The target is an ImmA/IrrE family metallo-endopeptidase from Francisella: MTNEEVRKKANEVYKECSLKTPINLVKLANDLDYKVKISDLSNMDKDDLNTVSGAILYDDKTILIDSRQNPNRQRFTLAHEIGHLILNHRGSEDYSIDYRIQGQSERKEIEANIFASELLAPRDEVLEWAKKNKSDDGYVWLAKFVADFEISYQASEIRLETLGIPYV

The starting design is a 76-residue minibinder: MSREEFEEAVRRFARYVLANPEKFSDQEIVEIAAFAFKLYNARGLISPEFRRFLKRFIDRLLAEQRRRKRERRARQ

A model of the two together, with the target as the first chain:
Amino acid sequence: MTNEEVRKKANEVYKECSLKTPINLVKLANDLDYKVKISDLSNMDKDDLNTVSGAILYDDKTILIDSRQNPNRQRFTLAHEIGHLILNHRGSEDYSIDYRIQGQSERKEIEANIFASELLAPRDEVLEWAKKNKSDDGYVWLAKFVADFEISYQASEIRLETLGIPYV
Amino acid sequence: MSREEFEEAVRRFARYVLANPEKFSDQEIVEIAAFAFKLYNARGLISPEFRRFLKRFIDRLLAEQRRRKRERRARQ
Repeated sequence: MTNEEVRKKANEVYKECSLKTPINLVKLANDLDYKVKISDLSNMDKDDLNTVSGAILYDDKTILIDSRQNPNRQRFTLAHEIGHLILNHRGSEDYSIDYRIQGQSERKEIEANIFASELLAPRDEVLEWAKKNKSDDGYVWLAKFVADFEISYQASEIRLETLGIPYV
Repeated sequence: MSREEFEEAVRRFARYVLANPEKFSDQEIVEIAAFAFKLYNARGLISPEFRRFLKRFIDRLLAEQRRRKRERRARQ
């Protein structure tokens, strides 16, 4: 899929499921018949740098989210795993494992990241939010964006920069 | 922990942050401010006095981030 096709799919899910920011991702996963479990996944790590962020157990219909991540990082990881489900990224195995570093340049991982970013912070929602939250000097508060959308510091910077919204 | 004990603990932490801004990274200040915004919006769960304190705290953190941005420009 192209990047624009992925964004369009995320927007369709947002509208069809009547989602509102901040998104209830556990409910969305449950609507897809998936359970969400947050636990320490360190026994699945490859090495000190390639720690597990999340996993999907397809036969068990379970998404695993690594508890070592802060809450907003957990939300991004869950949105990313939901992206794999909705974009039909399942291979031949009955599971998939997502690492923090390894595989991040793979097309399916890029698509899942684009999906997660668009789902958590939809372009039109962010642009409308920015109109309401611009200060007198034309900047938005990054901290308020993090609070209102419940996404990580890093994902928030990327989203605002990608959308051309100046922030402090 | 009671609401009053929680609010006093947050007030102590906030005073420490404001007295020691150089000990906190840009990311830490943003994360602290985001936490303060979430508490500020939880009207039924916090006292009105604490809500007013949070507003002042948030405004001070914003001023600190604007100050840091001006300093980065001056060094370029």

The site centers on a helical stretch of the target, where L142, A143, V146 and A147 form a nonpolar patch bordered by W141, K144, E150, Y153 and Q154. The binder lays helix 2 across it, while helix 3 reaches the target's loop residues D137, W141 and V168. All structures and outcomes here come from a structural model, so they are plausible predictions that no experiment has checked. Each mutant builds on the best design so far, the parent sequence.

Let's talk about Q27R/A34I. Binder Q27 rests against target Y153 and hydrogen-bonds to Q154, while binder A34 sits on A143, V146 and A147. The pair is predicted to hurt binding badly. No reliable pose emerges, perhaps because branched isoleucine needs more room than the patch allows.

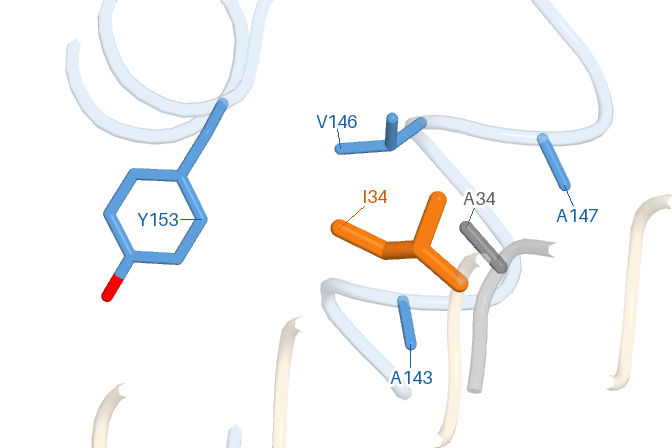
A34I beside target A143, V146, A147 and Y153, with the old side chain gray, the new one orange and target residues blue. These views use one predicted model apiece and draw its polar contacts as dashes; the text follows the consensus of the predictions, so the two can differ.

In F37Y/R66K, the old phenylalanine touches target A143 and K144, and the arginine forms a salt bridge with D137. The binder with these swaps is predicted to outbind the parent sequence, and replaces it. The tyrosine meets target K144 and A147, while the lysine lies against V168. A ring with a polar tip may suit this border between nonpolar and charged residues, though either swap could be responsible.

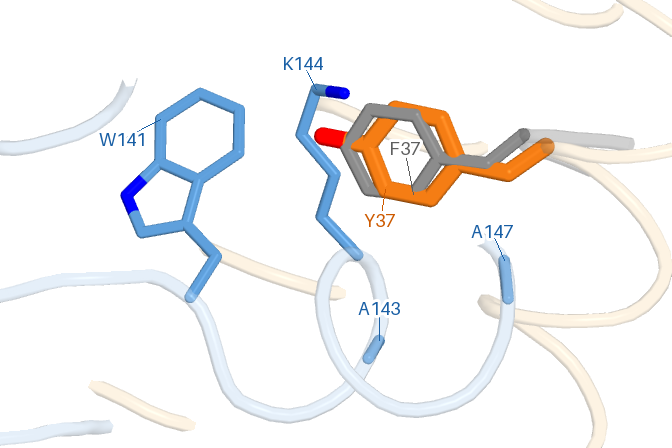
F37Y with target W141, A143, K144 and A147.

Y37H/K38I changes that tyrosine and binder K38, which touches target A147 and pairs with E150. Honestly, this mutant looks like a big step backward in predicted binding. It finds no convincing placement. Shrinking the ring and removing the positive charge probably cost both packing and a salt bridge.

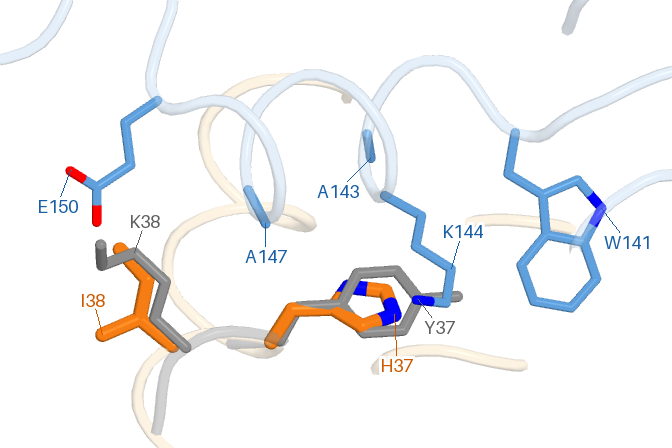
Y37H/K38I overlaid on the parent's pose, with target W141, A143, K144, A147 and E150.

Let's talk about A34F/K69E. The alanine touches target V146 and A147, and the lysine contacts V168 and hydrogen-bonds to the backbone of Y167. Modelled binding suffers greatly, leaving no trustworthy pose. Phenylalanine may crowd the patch, and glutamate cannot donate a hydrogen bond as lysine does.

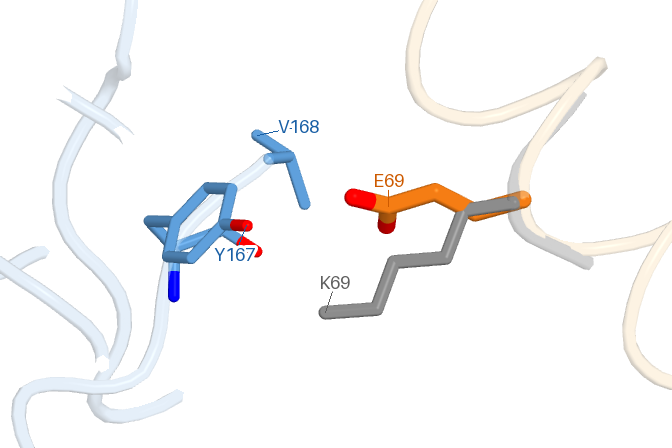
K69E overlaid on the parent's pose, near target Y167 and V168.

L62E/Q65M replaces a leucine lying against target W141 and a glutamine with no steady partner. This binder is expected to outbind the parent sequence, so both swaps stay. Both new side chains meet W141, and binder V30 and A34 pick up target W141 and A143, respectively. Flexible methionine and glutamate's carbon stem may together cover the tryptophan better.

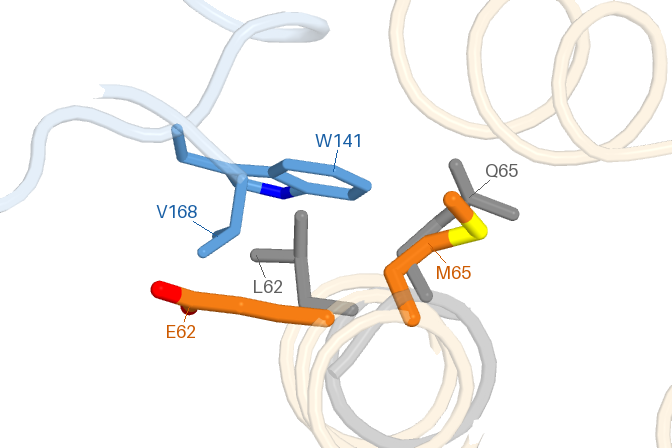
L62E/Q65M with target W141 and V168.

Y37N/K38R alters the tyrosine, now spanning target W141, A143, K144 and A147, and the lysine paired with E150. Honestly, the prediction looks like a large setback. Asparagine keeps only K144, and arginine touches A147 without the salt bridge. Lost ring coverage is a likely cause, and keeping a charge need not preserve its pairing.

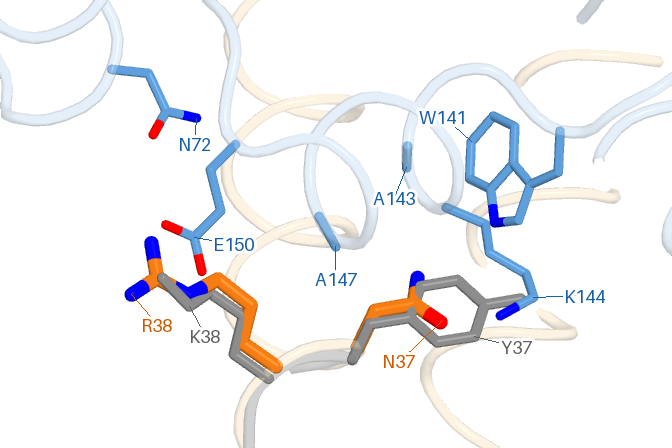
Y37N/K38R with target W141, A143, K144, A147 and E150.

Let's talk about Q27V/V30L. Both old residues touch target Y153, and the valine also reaches W141, L142 and A143. The swaps sharply hurt predicted binding, and no dependable pose remains. Leucine may overfill the valine's space, while the binder's position 27 loses reach and polarity.

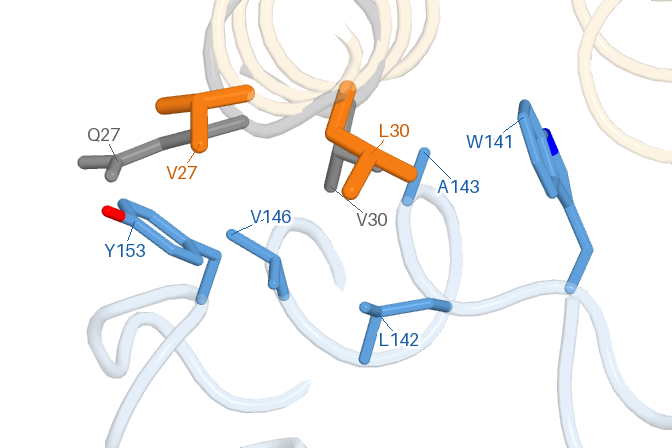
Q27V/V30L with target W141, L142, A143, V146 and Y153.

A34F/Y37F changes the alanine over target A143, V146 and A147, and the tyrosine over W141, A143, K144 and A147. This binder is predicted to fall far short of the parent sequence. Binder F37 keeps the tyrosine's partners, but F34 loses target A143, and helix 3 adds contacts with V168 and Y139. Bulk at position 34 may shift how the binder sits.

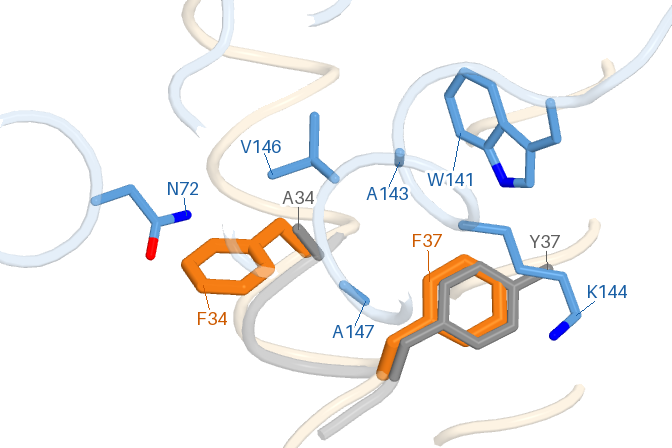
A34F/Y37F with target W141, A143, K144, V146 and A147.

V30A/K69R swaps the valine nestled among target W141, L142, A143 and Y153, and the lysine on V168. Honestly, this mutant looks much weaker in the model. Alanine retains only Y153. Arginine keeps V168 and adds a hydrogen bond to target Y139, but binder A34 and K66 lose A147 and V168. Alanine probably leaves the valine's space underfilled.

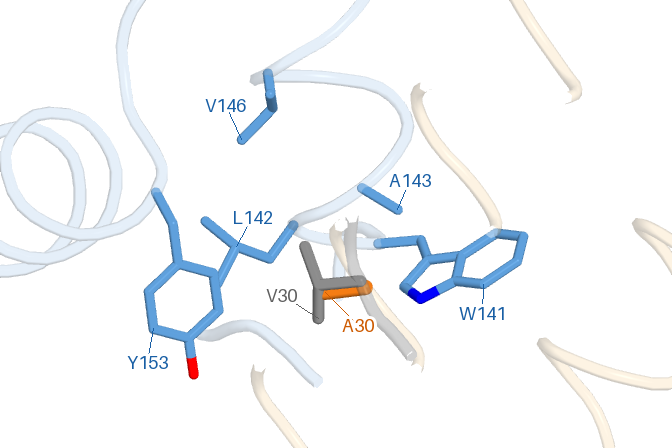
V30A with target W141, L142, A143, V146 and Y153.

Let's talk about A33G/N41Q. The alanine touches target W141, and the asparagine just grazes D148. The pair helps predicted binding and joins the parent sequence. Glycine only brushes target A143, while the longer glutamine hydrogen-bonds to D148. The gain could reflect that bond, or extra room beside the tryptophan.

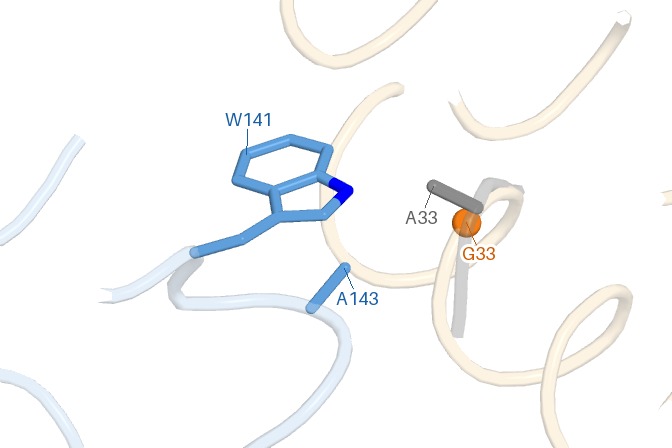
A33G with target W141 and A143.

Q41N/R43E reverts the glutamine bonded to target D148 and reverses the charge of a binder loop residue with no stable contact. This binder roughly matches the parent sequence in predicted binding, so the parent stays. Asparagine again skims D148, and glutamate finds no partner. Unless the swaps offset each other, the hydrogen bond adds little, which hints that A33G mattered more.

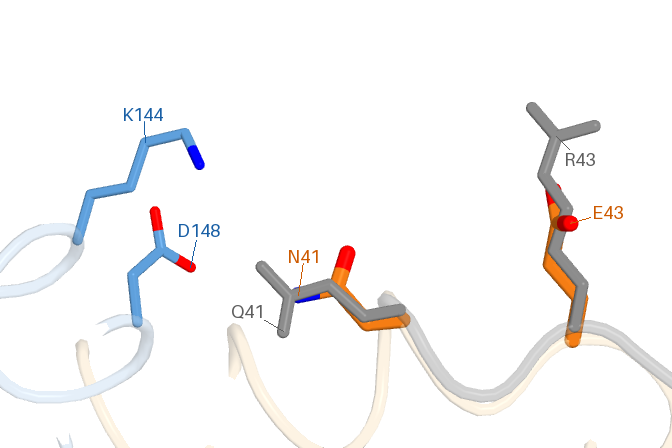
Q41N/R43E with target K144 and D148.

I58L/E62D changes two neighbors of target W141: the isoleucine grazes it and the glutamate rests against it. Honestly, this mutant looks like a step backward in the model. Those contacts persist, but binder V30 loses W141 and Y37 loses A143. Aspartate's shorter stem or leucine's different branching may unsettle the packing of helix 2.

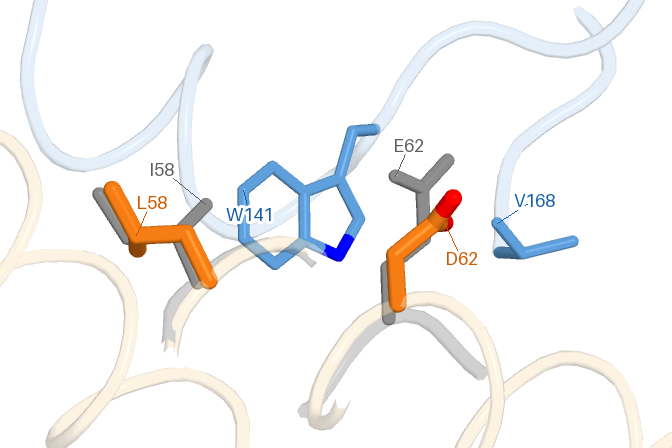
I58L/E62D with target W141 and V168.

Let's talk about A34Q/E62D, which replaces the alanine on target A143, V146 and A147, and the glutamate on W141. Computed binding drops steeply, with no credible pose. E62D also appeared in the previous, milder loss, so suspicion falls on crowding at position 34.

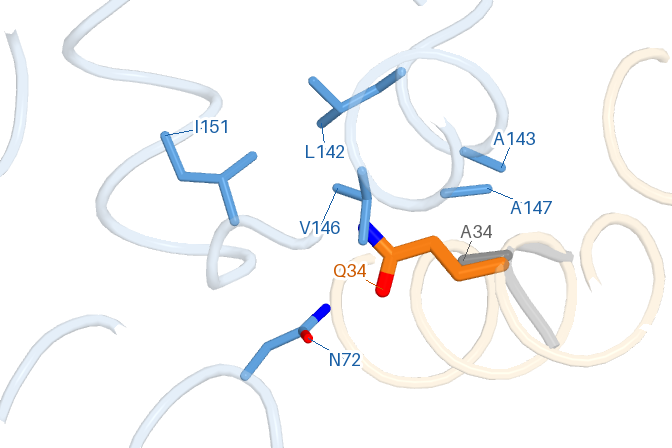
A34Q overlaid on the parent's pose, with target L142, A143, V146, A147 and I151.

M65L/K69R exchanges the methionine on target W141 and the lysine on V168. This binder is predicted to underperform the parent sequence by a wide margin. Arginine holds V168, but leucine leaves W141 and only grazes V168. Binder I58 and L61 close onto the tryptophan as V30 loses it. Methionine's reach may matter, although K69R has now featured in two large losses.

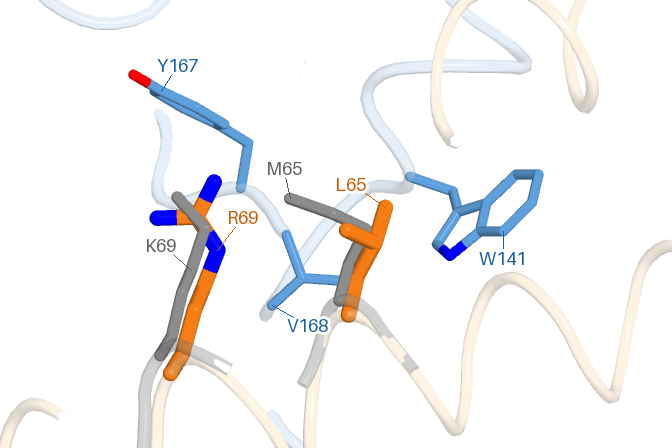
M65L/K69R with target W141, Y167 and V168.

Q27R/E62Q changes the glutamine at target Y153 and Q154, and the glutamate on W141. Honestly, this mutant looks like a loss in predicted affinity. The Y153 and W141 contacts survive at these positions, but the hydrogen bond to Q154 disappears. Binder V30 and Y37 also lose W141 and A143, so looser packing may share the blame.

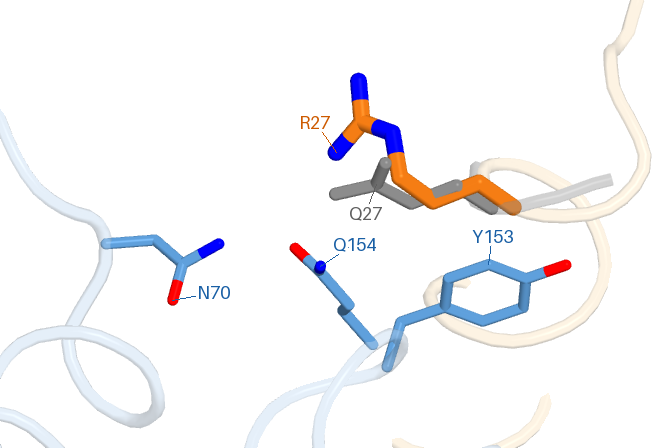
Q27R with target N70, Y153 and Q154.

Let's talk about E31R/Y37F. The glutamate lightly touches target N70 and Y153, and the tyrosine covers W141, A143, K144 and A147. The pair hurts modelled binding. Arginine has no lasting partner, phenylalanine loses A147, and binder Q27 loses its bond to Q154, though K69 gains target Y139. The tyrosine's hydroxyl may help seat the ring, but the charge reversal could equally be the cause.

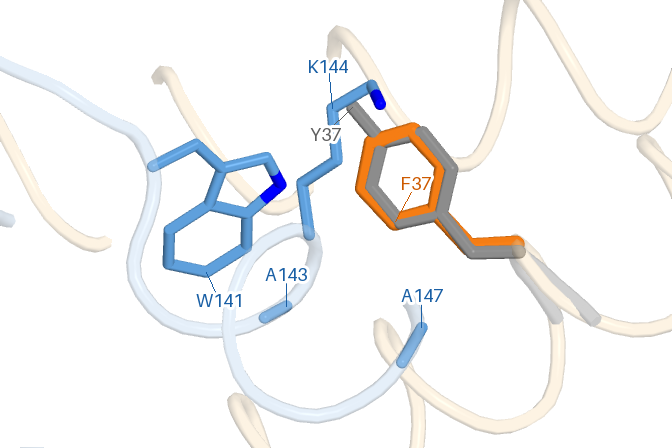
Y37F with target W141, A143, K144 and A147.

L61V/E62F swaps a leucine that skims target W141 and the glutamate lying against it. This binder is expected to underperform the parent sequence. Both new residues touch W141, phenylalanine also reaches target S135 and V168, and other contacts appear, including a hydrogen bond from binder Y37 to K144. Yet binder V30 and Y37 both lose W141, and Y37 loses A143. Extra packing by helix 3 seems to come at the expense of helix 2.

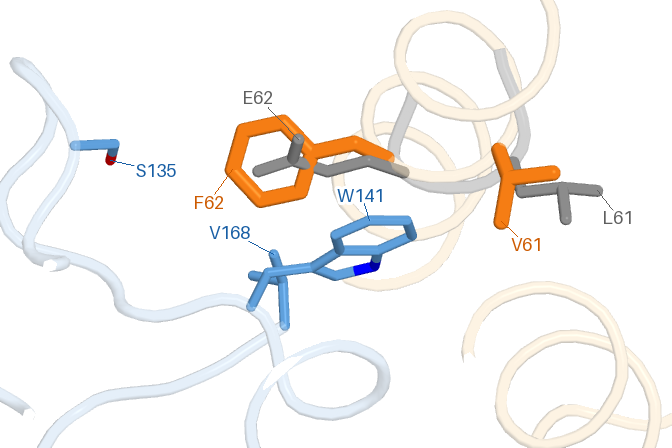
L61V/E62F with target S135, W141 and V168.

The best design carries A33G/F37Y/N41Q/L62E/Q65M/R66K and is predicted to bind far better than the start, with a confidently modelled interface: MSREEFEEAVRRFARYVLANPEKFSDQEIVEIGAFAYKLYQARGLISPEFRRFLKRFIDRLEAEMKRRKRERRARQ

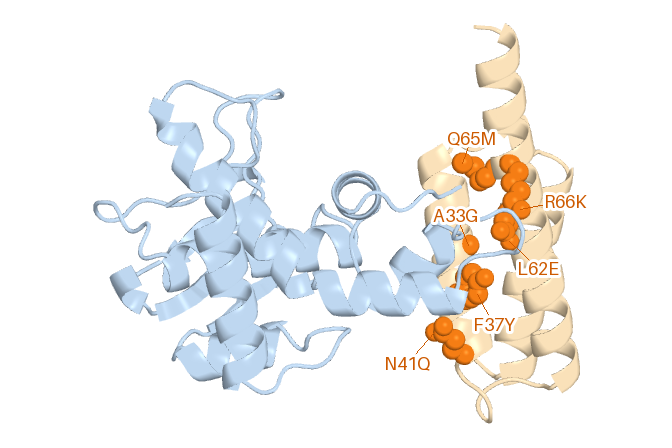
The final complex, with the target pale blue, the binder pale orange and side chains that differ from the start as orange spheres.

For this target, the predictions favor a close fit along binder helix 2. That means a tiny alanine at 34 over target A143, V146 and A147, a medium-sized valine at 30 between W141 and Y153, and a large ring at 37, preferably tyrosine. Polar partners line the edges, with binder Q27 bonding to target Q154 and K38 pairing with E150. Glycine at 33 and glutamine at 41 are favored together, though asparagine at 41 appears to serve about as well.

On helix 3, the predictions favor glutamate at 62 and methionine at 65 against target W141, plus lysines at 66 and 69 by V168, with K66 also pairing with D137. Since swaps came in pairs, these individual preferences remain inferences. The model argues against bulk at 34, resizing 30, shrinking 37, replacing the lysines at 38 and 69, and adding contacts elsewhere that draw binder V30 and Y37 off target W141 and A143.